Interviewer: The target is a putative pterin-4-alpha-carbinolamine dehydratase from Piscirickettsiaceae: MTTEIALKDQSCETIEKGSKAMIIPRIESYLSQMPGWDVPLDYQTLTKTFSFKNYHQTVAFVNAITWVAHKEDHHPEICFGYNECKVILTTHSIKGISQNDFIMAAKIDALLD

The starting binder is an antibody Fv, numbered sequentially along each chain: VH: QVQLVQSGAEVKKPGSSVKVSCKASGGTDNSNLFSWVRQAPGQGLEWMGWILANTDETNYAQKFQGRVIITADESSNTAYMELNSLKSEDTAVYYCAKLQSIYVYRGGHFDYLDAWIWGQGTMVTVSS VL: DIVLTQTPLSLPVSLGDQASISCRSSQSPRHSSRRSYLHWYLQKPGQSPKLLIYKASNRESGVPDRFSGSGSGTDFTLKISRVEAEDLGVYFCSQQYSYKPITFGAGTKLELK

Predicted structure:
Amino acid sequence: MTTEIALKDQSCETIEKGSKAMIIPRIESYLSQMPGWDVPLDYQTLTKTFSFKNYHQTVAFVNAITWVAHKEDHHPEICFGYNECKVILTTHSIKGISQNDFIMAAKIDALLD
Amino acid sequence: QVQLVQSGAEVKKPGSSVKVSCKASGGTDNSNLFSWVRQAPGQGLEWMGWILANTDETNYAQKFQGRVIITADESSNTAYMELNSLKSEDTAVYYCAKLQSIYVYRGGHFDYLDAWIWGQGTMVTVSS
Amino acid sequence: DIVLTQTPLSLPVSLGDQASISCRSSQSPRHSSRRSYLHWYLQKPGQSPKLLIYKASNRESGVPDRFSGSGSGTDFTLKISRVEAEDLGVYFCSQQYSYKPITFGAGTKLELK
């Protein structure tokens, strides 16, 4: 049993040179805690689509994500339209998923608390 | 489009080992997942295992656990399958397959679609 | 593990016939946090399997529109509206989810009467 700080309260950290991507059992453990987030079969990206009533709400959410991404220095790919926003998280330097991706996912979810 | 090129056919004696290579080249490739599948003459497809090249994580079919070793060289985009203690019933065509990950925009939505691209196959014949 | 049951195992046809191939999965649809994918492949003699239909109903690039896939849950169907000579061969369904093994059906041989 661990007394880990909640993901949304952690801070993204610099990925050390030579680091490996997160292994599958760890990814699956985090996914079990994060409704609506999904990972493809190759475990390279962490994705979620958010829906809103209108364009204003959608753009406001996008702007909120960019504030968090700037603060954490870890930036998702964001695709959005009138009432949907798709967020795609990955860590390019390791060609896979890192703790930072899950931290960002939790912080993004928390924007809608 | 990504292409998978496998090493050439091999003839082996029972009790020996074989190592088949699979090199991915061409196209824009964003997947780390290689899978190995074999097909004995006149039989169906039998999954052997897969590897994630970025983490070296493997998953082996129970039938092959202890006899198969799957490895990858991420820098050369090449996967390898080694099958030990060969028997005559291991005579088969051995295929590698690599996951092709595609974003598709349909009906105003992005979707993430996973499909396999297959190598040409490598015939391994085990006979005394 | 998932077992995929294909019926029929042999399907004799005349050119121009409609053909229908069934694939049934022994396991429930994907869990809410994970997805599974059912694909259809054609293998002609001496060739590797070629993707026809991915994610149950989507035609791969270059696949004629006489091929269609349908189904959900545990029951899936591949249909060929008018069989042509180039369509002869063995058809396989396959399924995978998360880090589970890839499962293949036993195959259906589409052959001339």

Where do they meet?

Designer: Mostly on the target's loops. Its stretch from Asp38 to Gln44 lies against both chains, its Ile24 meets heavy CDR2 and light CDR3, and heavy CDR3 reaches its strand residues around Glu84. All structures and outcomes here come from computation, with nothing measured at the bench. Each mutant is compared with the parent, the best design so far.

Interviewer: What does heavy Leu99 to Val do? The leucine, in CDR3, rests against target Leu41 and Asp42.

Designer: It is predicted to boost binding, and this mutant becomes the parent. Valine keeps both contacts, and heavy Ser101 now meets target Pro40 and hydrogen bonds to Asp42. Some contacts go, including light Arg34's salt bridge to target Glu28. The shorter side chain may let the loop settle closer.

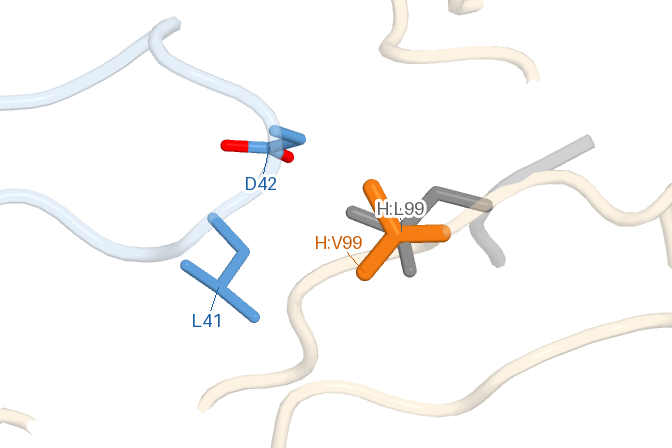
Heavy Leu99 to Val beside target Leu41 and Asp42, with the old side chain gray, the new one orange and target residues blue. Here and below, any dashes link polar atoms that lie close in one sampled model; the discussion ignores those that don't recur across predictions.

Interviewer: And light His31 to Lys, in CDR1, where the histidine has no steady partner on the target?

Designer: The modelled interaction stays about the same, so the parent stands. Lysine finds no partner either, which probably leaves its charge with little to do.

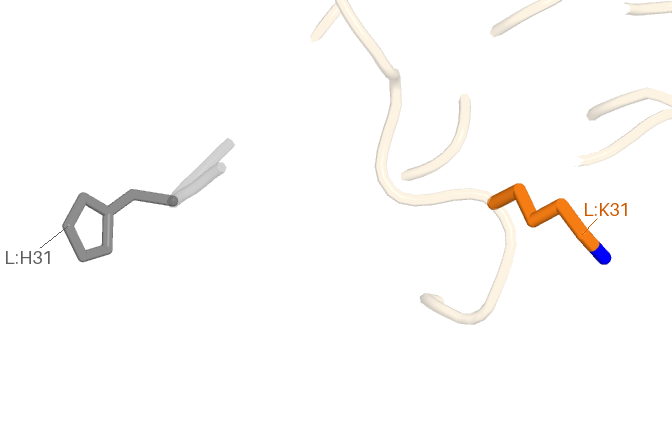
Light His31 to Lys, with the old binder overlaid on the new pose and no target residue near enough to draw.

Interviewer: Light Tyr99, in CDR3, lies against target Ile24 and Glu28. What about light Tyr99 to His?

Designer: Predicted binding holds level, and tyrosine stays. Histidine keeps both contacts and adds target Tyr43, while light Arg34 regains its salt bridge. Either flat ring seems able to cover this patch.

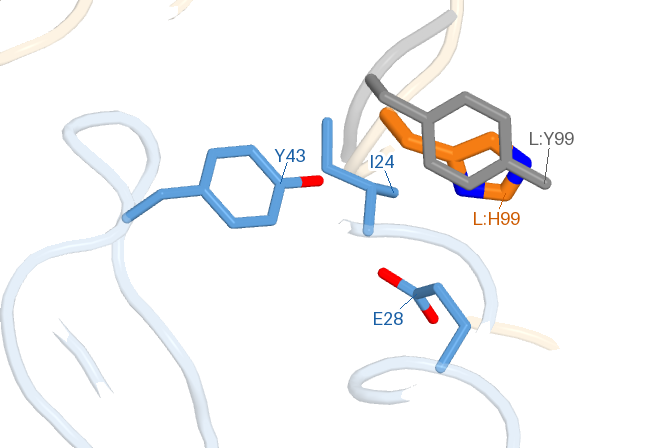
Light Tyr99 to His with target Ile24, Glu28 and Tyr43.

Interviewer: Take heavy Tyr103 to Arg. This CDR3 tyrosine hydrogen bonds to target Thr45 and leans on Thr47, Lys86 and Ile88.

Designer: The modelled interaction gets weaker. Arginine forms a salt bridge with target Glu77 but gives up the tyrosine's contacts, and heavy Phe110 shifts away from target Phe80. An exposed ion pair probably cannot repay the loss of a well-seated ring.

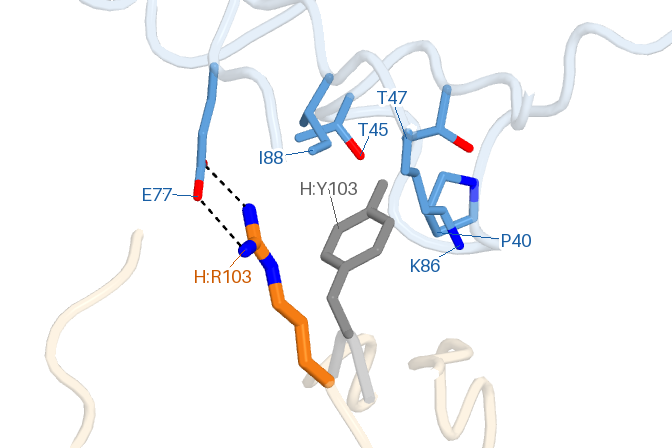
Heavy Tyr103 to Arg among target Thr45, Thr47, Glu77, Lys86 and Ile88.

Interviewer: How about heavy Leu113 to Ile, at a CDR3 position with no lasting target contact?

Designer: That change is predicted to boost binding and is carried forward. Isoleucine makes no steady contact either, so the contacts don't explain it. Branching nearer the backbone might steady the loop.

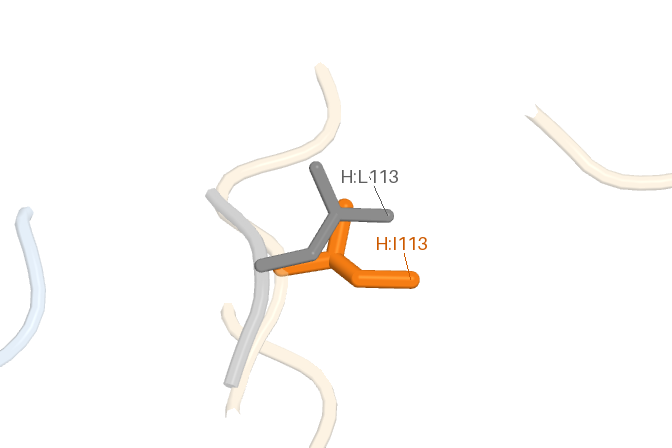
Heavy Leu113 to Ile, with no target residue close enough to show.

Interviewer: Now heavy Asn54 to Met, heavy Phe110 to Tyr and light Ser98 to Tyr together. The asparagine hydrogen bonds to target Lys95's backbone, and the serine to target Glu28. The phenylalanine touches target Cys79, Phe80, Glu84 and Lys86.

Designer: There is no appreciable shift in predicted binding, and the parent is kept. Heavy Met54 only grazes target Ile94, light Tyr98 skims Asp38, and heavy Tyr110 retains just Cys79 and Lys86. The contacts don't show why those losses are tolerated.

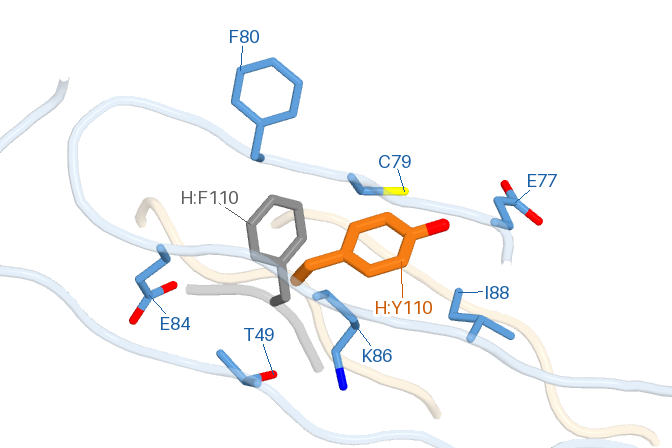
Heavy Phe110 to Tyr near target Cys79, Phe80, Glu84 and Lys86.

Interviewer: What of light Ser33 to Asn? That CDR1 serine has no regular contact with the target.

Designer: The modelled interaction is essentially unchanged, so serine remains. Asparagine just brushes target Gly36, probably too peripheral a contact to matter.

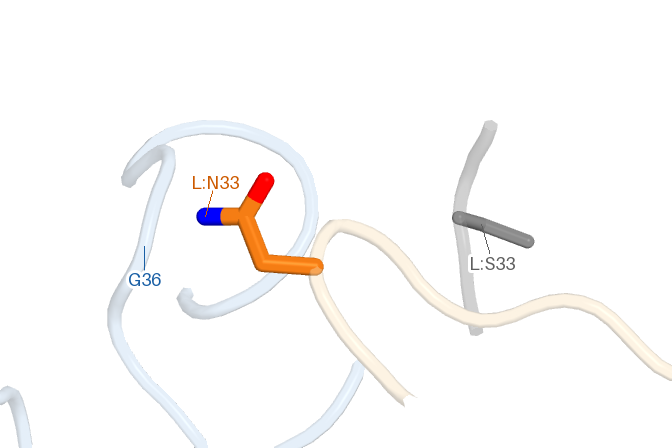
Light Ser33 to Asn near target Gly36, with the old binder overlaid on the new pose.

Interviewer: Consider heavy Asp56 to Tyr, Val99 to Lys and Tyr112 to Val. The aspartate pairs with target Lys20, and the valine sits on Leu41 and Asp42. The tyrosine covers target Pro40 and hydrogen bonds to Asp38.

Designer: Together they are predicted to diminish binding. Heavy Tyr56 loses the salt bridge, and heavy Val112 has no steady contact. Heavy Lys99 keeps the valine's partners but forms no salt bridge, while heavy Ser101 and Asp114 lose hydrogen bonds to that target loop. A crowded charge or the missing ring could each be responsible.

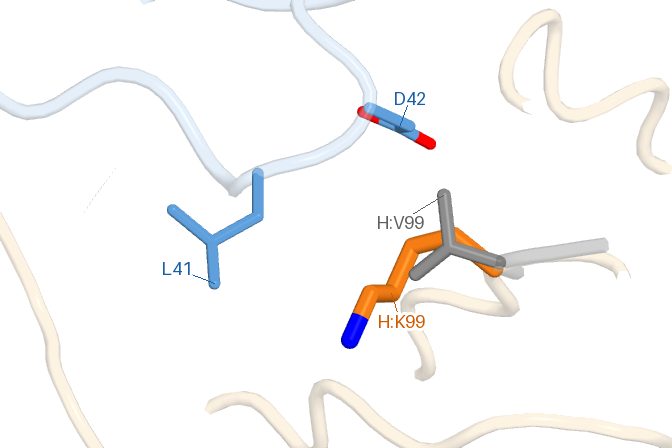
Heavy Val99 to Lys against target Leu41 and Asp42.

Interviewer: Next come heavy Asn32 to Gln, heavy His109 to Tyr and light Arg34 to Lys. The asparagine hydrogen bonds to target Lys95's backbone, and the histidine to Glu84. The arginine lightly touches target Leu31 and Asp38.

Designer: This mutant's modelled interaction gets weaker. Heavy Gln32 rests on target Lys95 without the hydrogen bond, heavy Tyr109 scarcely reaches Glu84, and light Lys34 grazes Gly36. Those hydrogen bonds may need a precise reach, though no single change can be blamed.

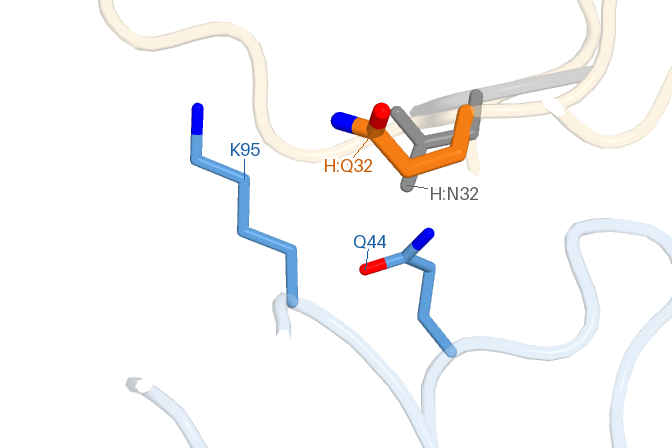
Heavy Asn32 to Gln beside target Gln44 and Lys95.

Interviewer: Suppose light Tyr99 to His, on target Ile24 and Glu28, is joined by heavy Ser31 to His and heavy Asp114 to Ile. The serine skims target Asp42 and Gln44. The aspartate lies on target Leu41 and hydrogen bonds to its backbone.

Designer: The combination is predicted to diminish binding. Heavy His31 and Ile114 make no steady contact, light His99 keeps only target Ile24, and heavy Val99 loses target Leu41. The light change was neutral alone, so suspicion falls on the heavy pair, especially isoleucine, whose side chain cannot hydrogen bond.

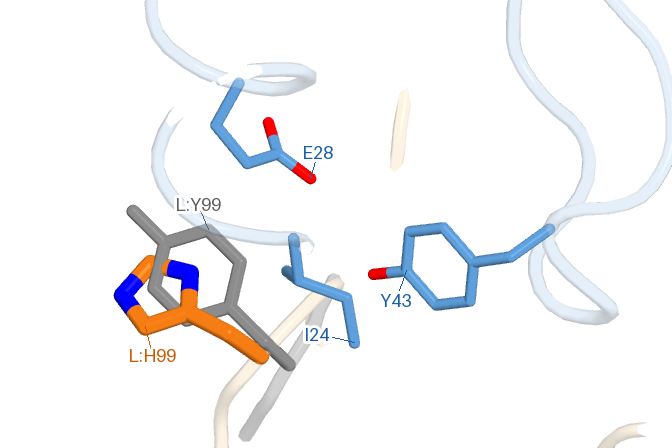
Light Tyr99 to His alongside target Ile24, Glu28 and Tyr43.

Interviewer: What happens with heavy Asn30 to Asp, heavy Ser101 to Thr and light Lys100 to Gly? The asparagine's backbone hydrogen bonds to target Gln44. The serine touches target Pro40 and hydrogen bonds to Asp42, and the lysine has no steady partner.

Designer: The modelled interaction gets stronger, and all three enter the parent. Heavy Asp30 keeps the backbone bond, heavy Thr101 retains only target Pro40, and light Gly100 stays out of contact. Elsewhere, heavy Leu33 gains target Asp42, heavy Tyr112 gains Thr47, and light Arg35 presses against Asp38. Better overall packing may outweigh the lost hydrogen bonds, but the credit can't be divided.

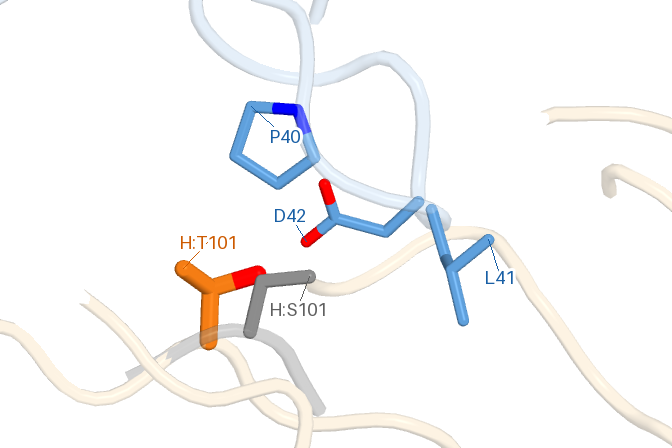
Heavy Ser101 to Thr with target Pro40, Leu41 and Asp42.

Interviewer: And heavy His109 to Glu alone? The histidine rests on target Glu84 and hydrogen bonds to it.

Designer: It is predicted to diminish binding sharply. The glutamate sits close to target Glu84, so repulsion between like charges probably replaces the hydrogen bond. Heavy Tyr112 also loses target Thr47.

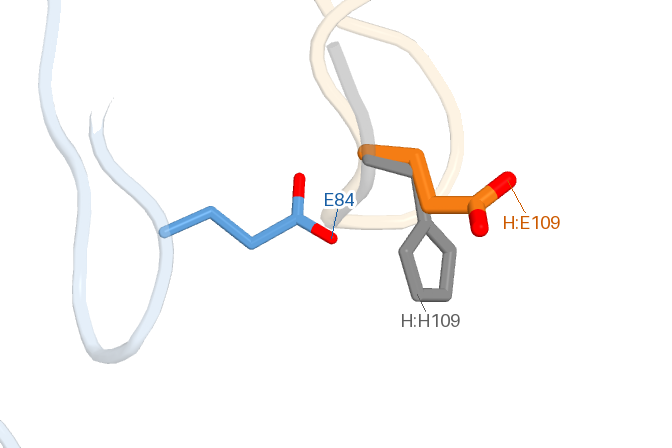
Heavy His109 to Glu next to target Glu84.

Interviewer: How do heavy Val99 to Ala, light Arg35 to Gln and light Tyr97 to Phe fare? The valine contacts target Leu41 and Asp42, and the tyrosine brushes Leu41. The arginine makes a salt bridge with target Asp38 and a hydrogen bond to Val39's backbone.

Designer: The modelled interaction gets weaker. Heavy Ala99 keeps only target Leu41, and neither new light residue holds a contact. Light Arg34 takes over the salt bridge, evidently without restoring the balance. Alanine may be too small, or glutamine a poor substitute for arginine's charge and reach.

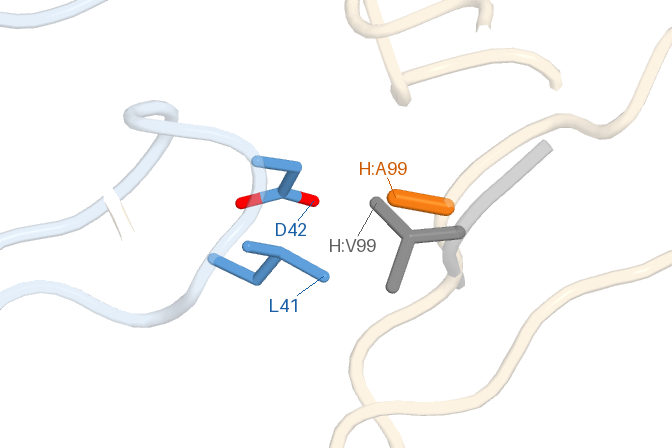
Heavy Val99 to Ala by target Leu41 and Asp42.

Interviewer: What about heavy Asn32 to Asp, where the CDR1 asparagine hydrogen bonds to target Lys95's backbone?

Designer: That is predicted to diminish binding. Aspartate makes only glancing contact with target Gln44 and Lys95. It matches asparagine in size but lacks the amide hydrogens, so it probably has nothing to donate to a backbone carbonyl. Glutamine lost this bond too, suggesting that both length and chemistry count.

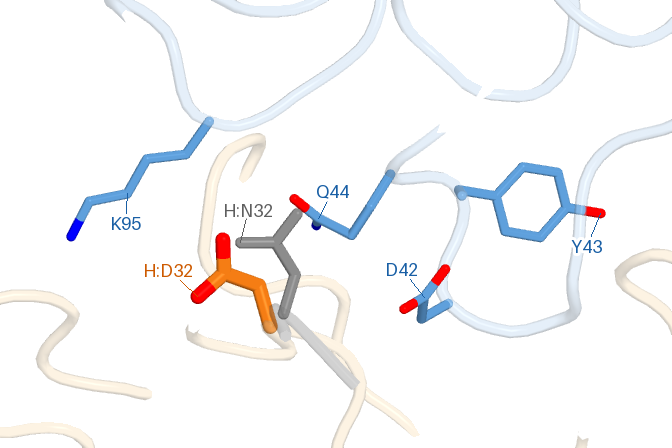
Heavy Asn32 to Asp near target Gln44 and Lys95.

Interviewer: Take heavy Leu33 to Phe, heavy Tyr112 to Glu and light Ser98 to Thr. The leucine lies on target Leu41 and Asp42. The tyrosine covers target Asp38, Pro40 and Thr47, hydrogen bonding to the first, and the serine skims Glu28, Leu41 and Tyr43.

Designer: The modelled interaction gets much weaker. Heavy Glu112 brings a negative charge near target Asp38, heavy Phe33 hardly meets the leucine's partners, and light Thr98 settles on target Tyr43. Repulsion and the lost ring are plausible causes, though neither is isolated.

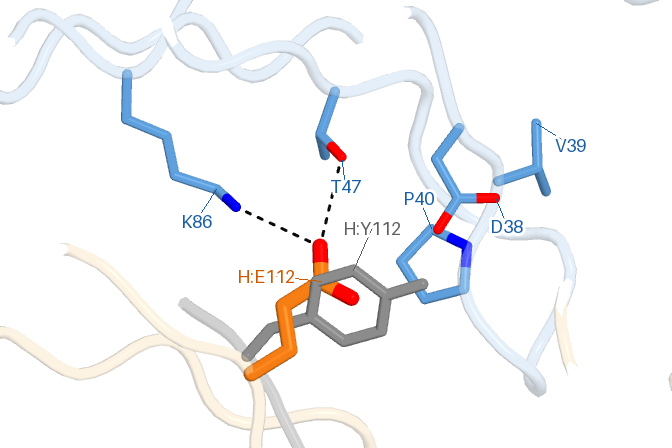
Heavy Tyr112 to Glu among target Asp38, Pro40 and Thr47.

Interviewer: And light Tyr97 to Leu? That CDR3 tyrosine only grazes target Leu41.

Designer: Predicted binding is much the same, and the parent stays. Leucine makes no steady contact, so the tyrosine's light touch probably contributes little.

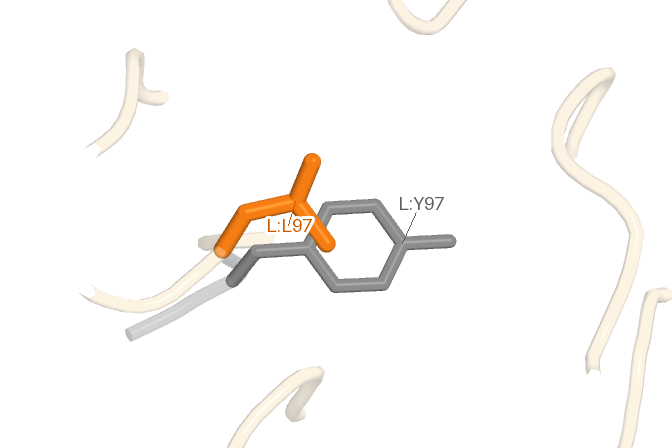
Light Tyr97 to Leu, with no target residue within drawing range.

Interviewer: Which design comes out best overall?

Designer: The one carrying heavy Asn30 to Asp, Leu99 to Val, Ser101 to Thr and Leu113 to Ile, plus light Lys100 to Gly. Its modelled interaction is far stronger than the starting design's, and the interface is confidently predicted: VH: QVQLVQSGAEVKKPGSSVKVSCKASGGTDDSNLFSWVRQAPGQGLEWMGWILANTDETNYAQKFQGRVIITADESSNTAYMELNSLKSEDTAVYYCAKVQTIYVYRGGHFDYIDAWIWGQGTMVTVSS VL: DIVLTQTPLSLPVSLGDQASISCRSSQSPRHSSRRSYLHWYLQKPGQSPKLLIYKASNRESGVPDRFSGSGSGTDFTLKISRVEAEDLGVYFCSQQYSYGPITFGAGTKLELK

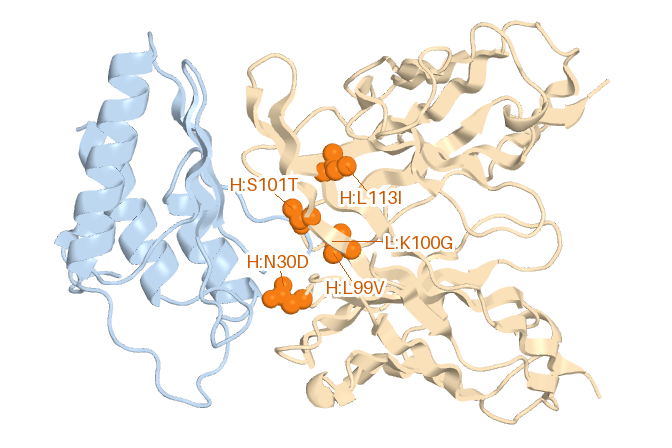
The whole final complex, with the target pale blue, the binder pale orange and side chains that differ from the start as orange spheres.

Interviewer: So what does this target want from a binder?

Designer: The predictions favor close, compact packing on its Pro40 to Asp42 stretch, with valine at heavy 99, supported by heavy Leu33 and Thr101. Isoleucine is preferred at heavy 113, apparently indirectly. Aromatic rings at heavy 103 and 110 cover the target's strands, and another at light 99 covers target Ile24.

They also favor well-matched polar partners: heavy Asn32 for target Lys95's backbone and heavy His109 for Glu84. Heavy Tyr112 and light Arg35 suit target Asp38, though that evidence comes from combined changes. Avoid trading heavy Tyr103 for arginine or heavy Asn32 for aspartate, and above all avoid negative charges facing target Glu84 or, probably, Asp38.